Scientist: The target is a PH domain-containing protein from Pseudonocardiaceae: MRPDLEQRLAVIPRRLRARHGDDARRLDLMLAPDERVRAVTAGPLLGQGNALVVVTDRRILGAGPGWTTSVPYGQLSGVVADRRLVLLSTVTIHAAGRVWALRSPRQAADEFVAAVRQAAGLASPV
The starting design is a 68-residue minibinder: MSEEEELLELALEYAKETDDEEAEEFEEALRNDGDYKDLFYFALFILDDNDDVPDDVFDHIFDIIEEL

This is the structural model for those sequences.
Amino acid sequence: MRPDLEQRLAVIPRRLRARHGDDARRLDLMLAPDERVRAVTAGPLLGQGNALVVVTDRRILGAGPGWTTSVPYGQLSGVVADRRLVLLSTVTIHAAGRVWALRSPRQAADEFVAAVRQAAGLASPV
Amino acid sequence: MSEEEELLELALEYAKETDDEEAEEFEEALRNDGDYKDLFYFALFILDDNDDVPDDVFDHIFDIIEEL
């Protein structure tokens, strides 16, 4: 497993991270050699179950039971975090006419959204 | 009381052993009729560091989230 992904996964609590071990391996296989991981978070994805979601310098990657997805920043129309409770946020991702809603701890959600906005700005002077 | 409610109460008791501040936030969310999926997810996050929590309790909470 590449070091930048492994380092970022460490922010996910140990047992929860272990339940996403297969998801992490599948996303590791999708990463290009020069692609860099910027943030990760994990949580329930509406309609899809527990998911691992990764922000890179090029795209948002996601994985869960029996699926993976890739959202290049060119397809992204919006990303926001809305506070649900003191500890919880929903990260909403608008891409390619679809909406993805991920539950996440509030701090991880804020860091995820900040990482997406920073990376999308760096990746998209078009 | 349902299995879900019993499991949430068990998670709250473990959260009190783990961190008083997080346990208070968990309890407040439970009393404010928080979404069970959200509550179970936060339980996973809080309890992950508590070695006294059996793996089968943790796994049961994780699996319930898949069903909600």
All structures and binding outcomes here are computed predictions, not measurements.

If the F42Y variant were made, would it lose grip on the target?

Colleague: No, its predicted grip stays about the same. Tyr42, in the binder's third helix, lies against target Leu85 and Leu87. The starting design has no reliable docking position, so there are no earlier contacts to compare. It remains the baseline.

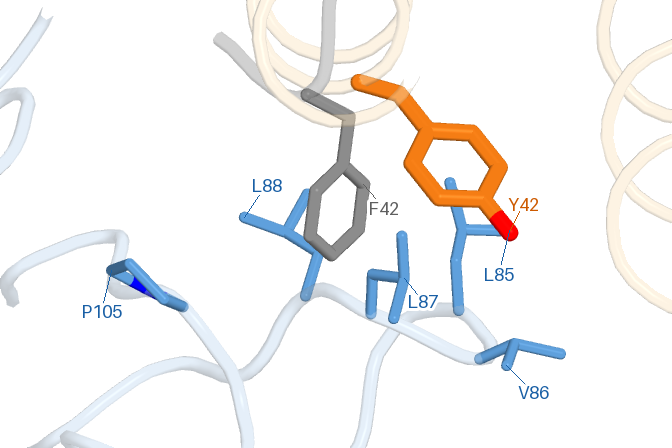
F42Y near target Leu85, Val86 and Leu87, with the old side chain gray, the new one orange and target residues blue. Throughout, dashed lines are the polar contacts of just the one model drawn; the description keeps to bonds found in a majority of the models.

Scientist: True or false: D48F/D51N binds less tightly than the baseline.

Colleague: True, as modelled. This removes acids from the third helix and the following loop. Neither design docks convincingly, so contacts cannot explain the drop.

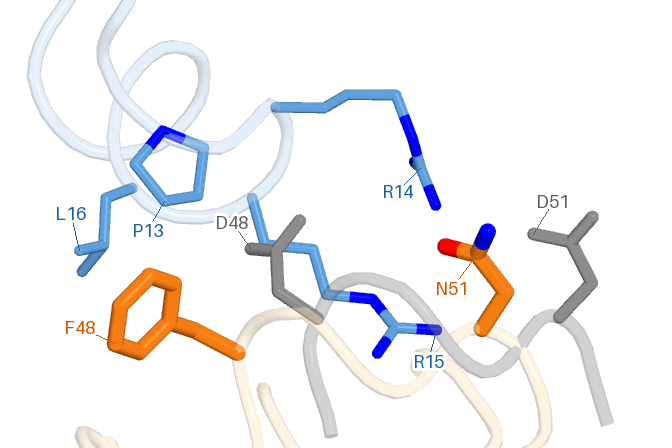
D48F/D51N near target Pro13, Arg14, Arg15 and Leu16.

Scientist: How does D59E alter recognition of the target?

Colleague: Predicted recognition is essentially unchanged. The longer acid, in the fourth helix, forms a salt bridge with target Arg19, but brings no overall gain and is not kept.

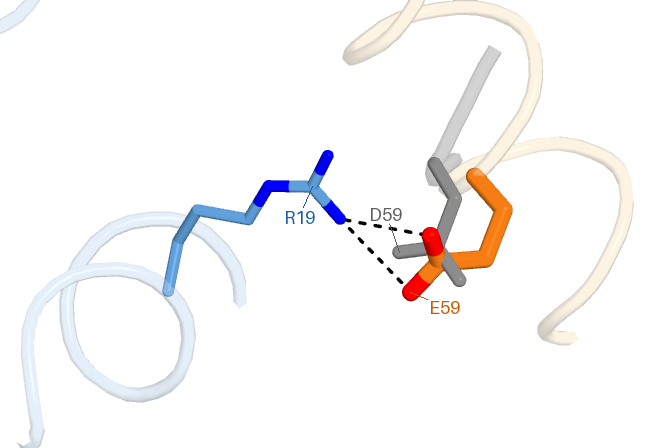
D59E beside target Arg19.

Scientist: Quick question: does E25P/N50Q improve binding?

Colleague: No, it is predicted to bind worse. Proline may disturb the second helix, but the loop replacement comes with it, and the binder's placement is too uncertain to blame either.

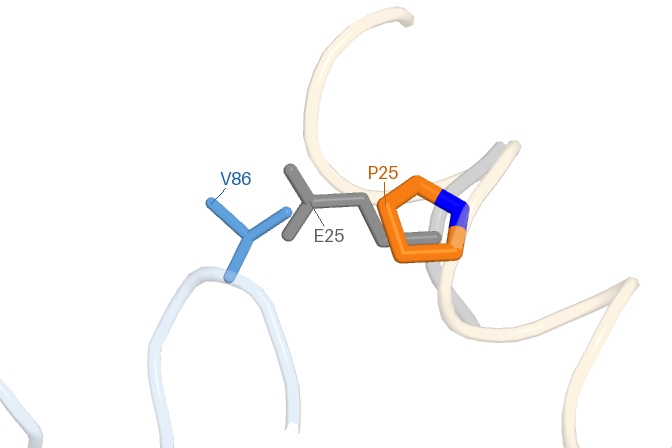
E25P near target Val86, with the old binder laid onto the new pose.

Scientist: Is F58W/F62N neutral for binding?

Colleague: No, it is computed to be detrimental. One fourth-helix ring grows and another gives way to a small polar group. With no dependable pose, the cause stays open.

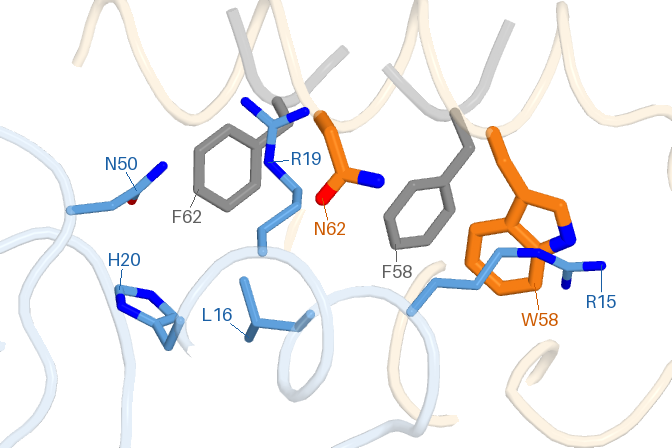
F58W/F62N near target Arg15, Leu16, Arg19, His20 and Asn50.

Scientist: Would a V53A variant lose its hold?

Colleague: No, its predicted hold tightens. The binder now has a credible pose, with the backbone of Ala53 hydrogen bonding to target Arg15. Perhaps the smaller side chain lets this loop settle against the arginine. V53A becomes the baseline.

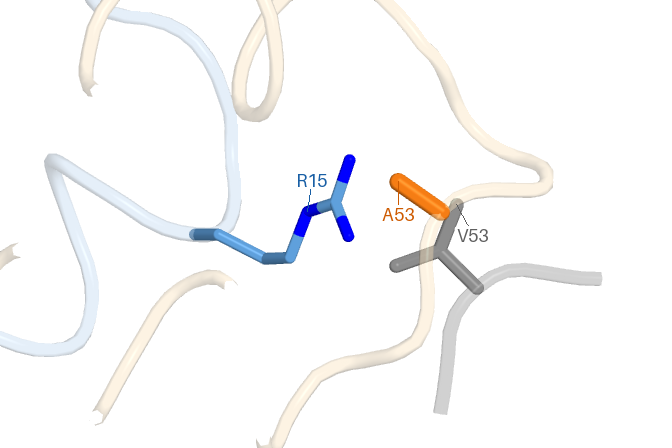
V53A beside target Arg15.

Scientist: True or false: adding K37V weakens binding.

Colleague: False; it is expected to bind more tightly. Lys37, in the third helix, has no consistent partner, whereas valine nestles against target Pro44 and Arg103. Removing a positive charge near that arginine may also help, and binder Asp35 gains a salt bridge to it. Binder Tyr41 shifts too, leaving target Leu46 for Leu16 and a hydrogen bond to the Ala42 backbone. K37V joins the baseline.

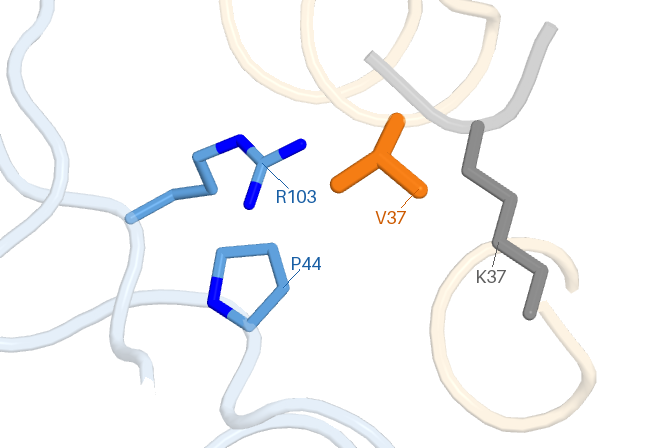
K37V beside target Pro44 and Arg103.

Scientist: What does F45Y do to recognition?

Colleague: It is about the same in the prediction. This third-helix ring keeps target Pro13 and Pro105 and adds Leu16. However, binder Tyr41 loses target Pro105, and binder Asp48 loses its hydrogen bond to the target's Arg14 backbone. These changes may cancel, and Phe45 stays.

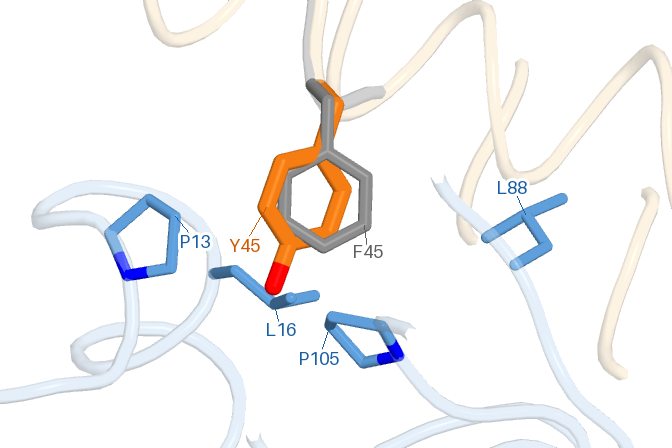
F45Y near target Pro13, Leu16 and Pro105.

Scientist: Does V37A/D63G make it bind better?

Colleague: No, predicted binding falls. Unlike valine, Ala37 misses target Pro44 and only grazes Arg103. In the fourth helix, Gly63 gives up the aspartate's salt bridge to target Arg19, and glycine tends to destabilize helices. Either replacement could be responsible.

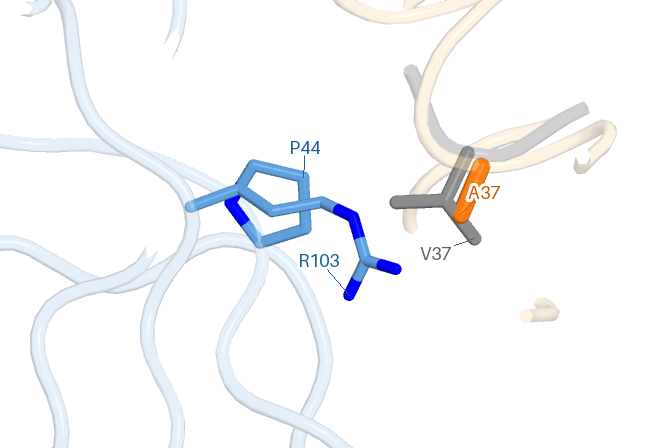
V37A near target Pro44 and Arg103.

Scientist: Is F62Q a neutral change?

Colleague: No, it is predicted to be severely detrimental. Binder Phe62 rests against target Leu16, Arg19, His20 and Asn50, and its backbone hydrogen bonds to that asparagine. With glutamine, the binder no longer docks reliably. That suggests the broad, nonpolar ring is an anchor.

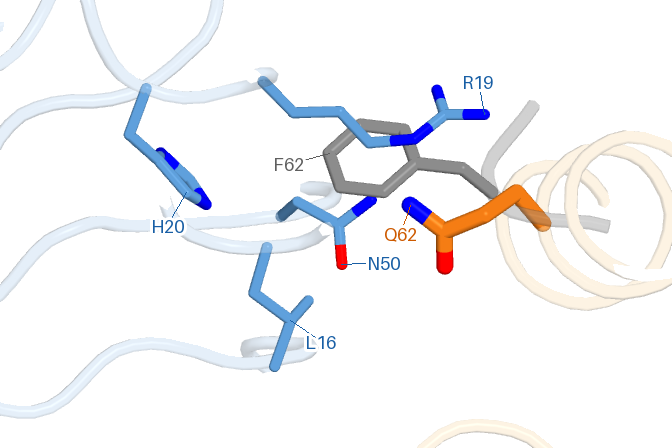
F62Q among target Leu16, Arg19, His20 and Asn50.

Scientist: If D51E/F62R were made, would its grip loosen?

Colleague: Yes, sharply, in the model, and the pose again becomes uncertain. Binder Asp51 only brushes target Arg14 and Arg15, while Arg62 trades the well-packed ring for a positive charge where target Arg19 would be a neighbour. That makes position 62 the likelier cause, though this round cannot separate the two.

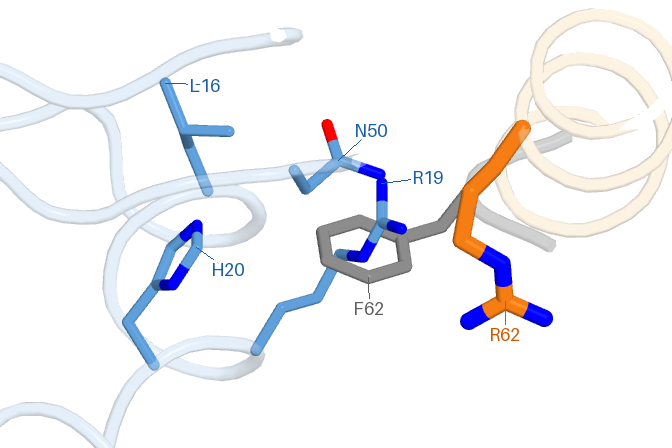
F62R among target Leu16, Arg19, His20 and Asn50.

Scientist: True or false: E66R binds less tightly than the baseline.

Colleague: True, by prediction. Glu66, late in the fourth helix, lies against target Gly49 and hydrogen bonds to Asn50, including its backbone. Arginine loses those contacts and rests on target Pro65 instead. It is a hydrogen bond donor, so it probably cannot stand in for an accepting carboxylate.

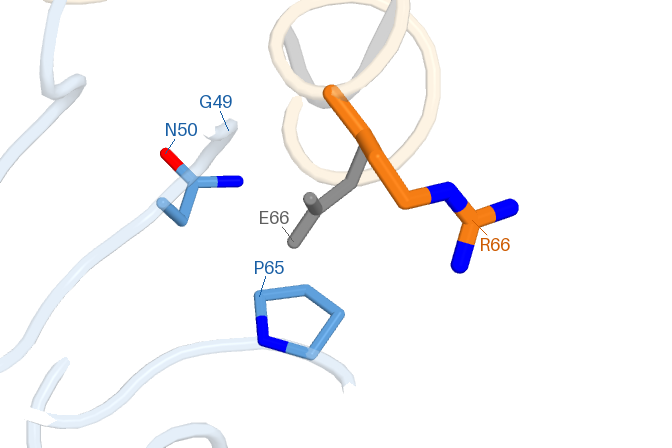
E66R near target Gly49, Asn50 and Pro65.

Scientist: How does Y41D/F58Y affect recognition?

Colleague: Modelled recognition worsens. Binder Tyr41 fills a site formed by target Leu16, Gly43, Pro44, Leu88, Arg103, Ser104 and Pro105. Aspartate keeps only Pro44 and Arg103, forming a salt bridge to the latter, while binder Asp35 loses its own. Binder Tyr58 retains target Arg15 but swaps packing on Leu16 for a hydrogen bond to its backbone. The new polar contacts seem poor compensation for lost packing, though neither replacement is isolated.

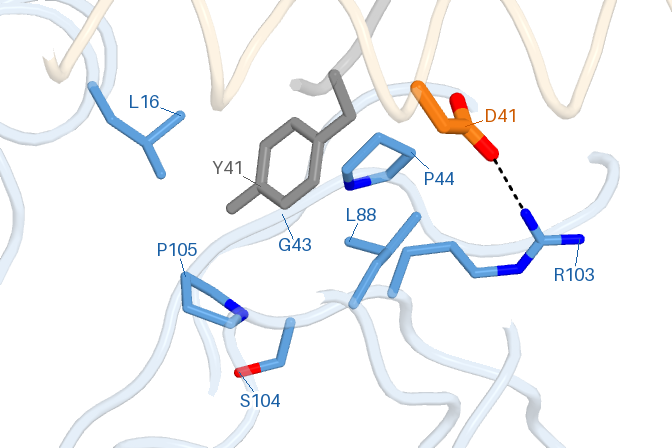
Y41D among target Leu16, Pro44, Leu88, Arg103 and Pro105.

Scientist: Does binding go up with F62P?

Colleague: No, it is expected to go down. Proline keeps target Leu16, Arg19 and the backbone hydrogen bond, but no longer packs against His20 or Asn50. Binder Leu47 and Asp48 also lose hydrogen bonds to target Arg15. Reduced coverage and a strained helix may both contribute.

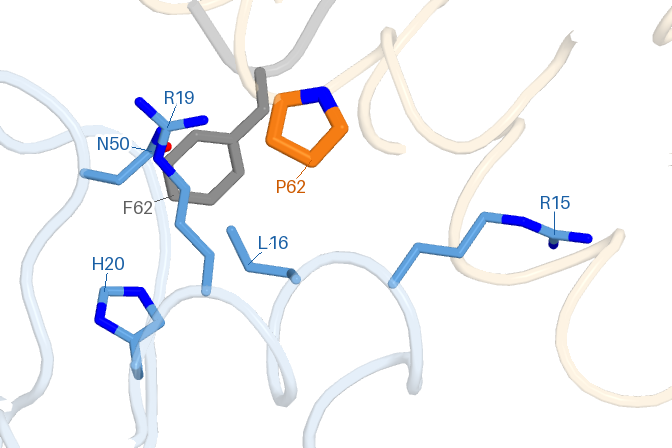
F62P near target Arg15, Leu16, Arg19, His20 and Asn50.

Scientist: Is Y41F/F45L neutral as far as binding goes?

Colleague: No, it is predicted to be highly beneficial. Binder Phe41 keeps all the tyrosine's packing, although the hydrogen bond to the target's Ala42 backbone goes. Leu45 keeps target Pro105 and trades Pro13 for Leu87, while binder Phe42 gains target Val86. The third helix may now fit this nonpolar patch more closely. Credit belongs to the pair, and both replacements enter the baseline.

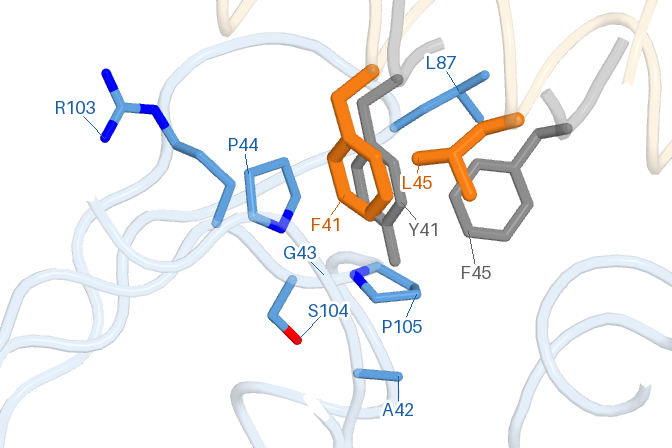
Y41F/F45L near target Ala42, Pro44, Leu87, Arg103 and Pro105.

Scientist: Would D55M/F62L lose grip on the target?

Colleague: Yes, its computed grip is far looser. In the fourth helix, Met55 touches target Arg15 but cannot form the aspartate's salt bridge. Leu62 keeps the backbone hydrogen bond but packs only against target Arg19. Both lose something, so the blame cannot be divided.

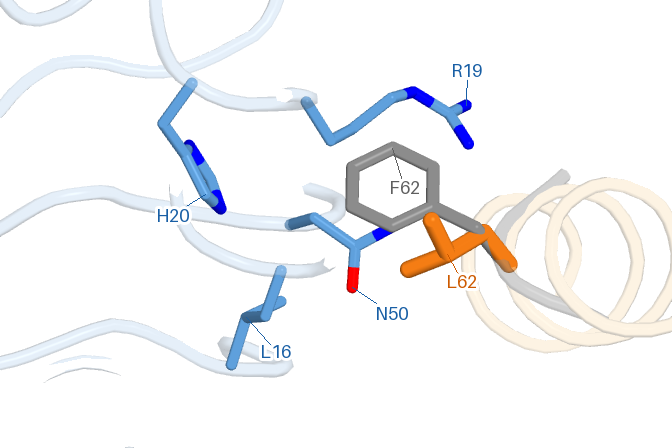
F62L among target Leu16, Arg19, His20 and Asn50.

Scientist: True or false: L45Y weakens binding.

Colleague: True, and the predicted loss is large. Tyrosine keeps target Pro105 but leaves Leu87 for Pro13, the pattern Phe45 has. Binder Phe42 loses target Val86, and binder Asp48 loses its bond to the target's Arg14 backbone. Since tyrosine and phenylalanine fare alike in the F45Y round, the difference seems to be leucine's compact shape versus a ring. Leu45 stays.

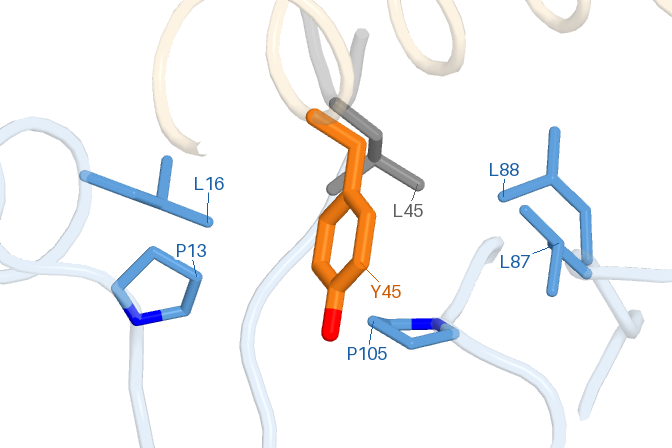
L45Y near target Pro13, Leu87 and Pro105.

Scientist: How does L68F change recognition?

Colleague: It is roughly unchanged, as modelled. The binder's terminal leucine has no lasting contact, and phenylalanine only skims target Gly47. The position seems too peripheral for a ring to help, so Leu68 remains.

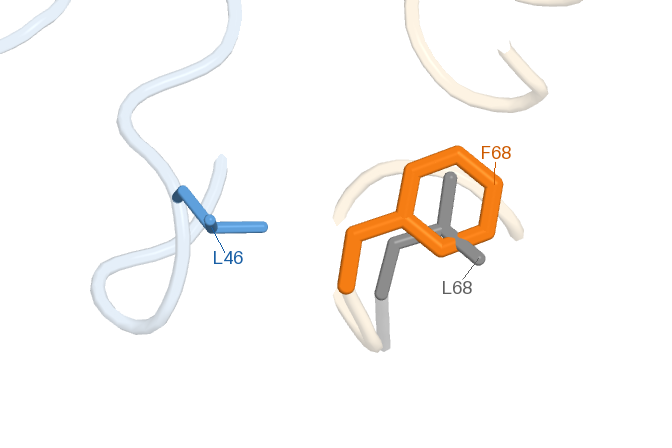
L68F near target Leu46.

Scientist: Quick question: does F62M bind better?

Colleague: No, it is predicted to bind worse. Methionine retains target Leu16, Arg19, Asn50 and the backbone hydrogen bond, but loses His20. A flexible nonpolar chain apparently cannot match the flat ring's coverage, and Phe62 stays.

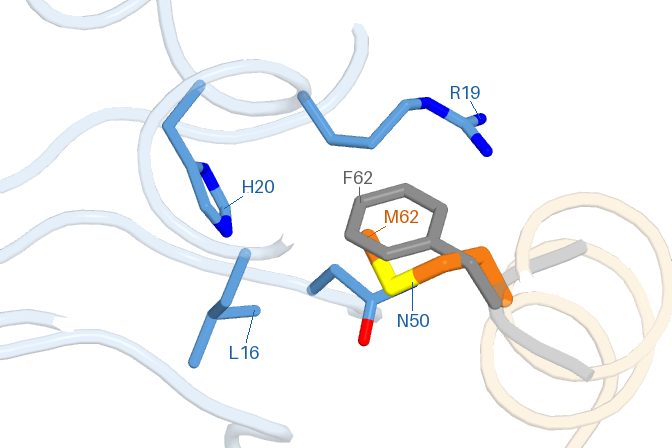
F62M among target Leu16, Arg19, His20 and Asn50.

Scientist: Which design is best overall?

Colleague: The one carrying K37V/Y41F/F45L/V53A, with a confidently modelled interface and far better predicted binding than the start. Its sequence is: MSEEEELLELALEYAKETDDEEAEEFEEALRNDGDYVDLFFFALLILDDNDDAPDDVFDHIFDIIEEL

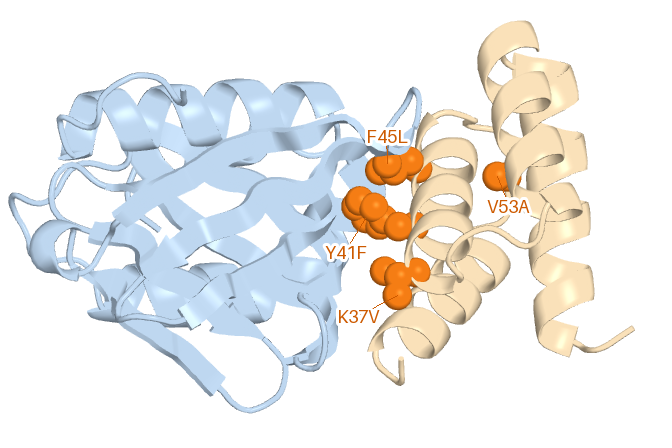
The final complex, with the target pale blue, the binder pale orange and side chains that differ from the start as orange spheres.

Scientist: What does this target want from a binder?

Colleague: The predictions favor fitted nonpolar side chains surrounded by acids. On the binder's third helix, that means Val37 against target Pro44 and Arg103, an uncharged ring at 41, Phe42 along target Leu85 through Leu88, and Leu45 against target Leu87 and Pro105. On the fourth, Phe62 spans target Leu16, Arg19, His20 and Asn50, and every variant replacing it fares worse. Binder Phe58 covers target Arg15 and Leu16, and a small residue at 53 suits the loop nearby.

The binder's acids meet the target's arginines: Glu25 pairs with Arg83, Asp35 with Arg103, Asp38 with Arg84 and Arg103, Asp55 with Arg15, and Asp59 and Asp63 with Arg19. Binder Asp48 hydrogen bonds to the target backbone from Arg14 through Leu16, and binder Glu66 to target Asn50. Most of these acids are never changed alone, so their individual worth is uncertain.

The predictions argue against positive charge at binder positions 37 and 66, a ring at 45, giving up phenylalanine at 62 and, more tentatively, an acid at 41.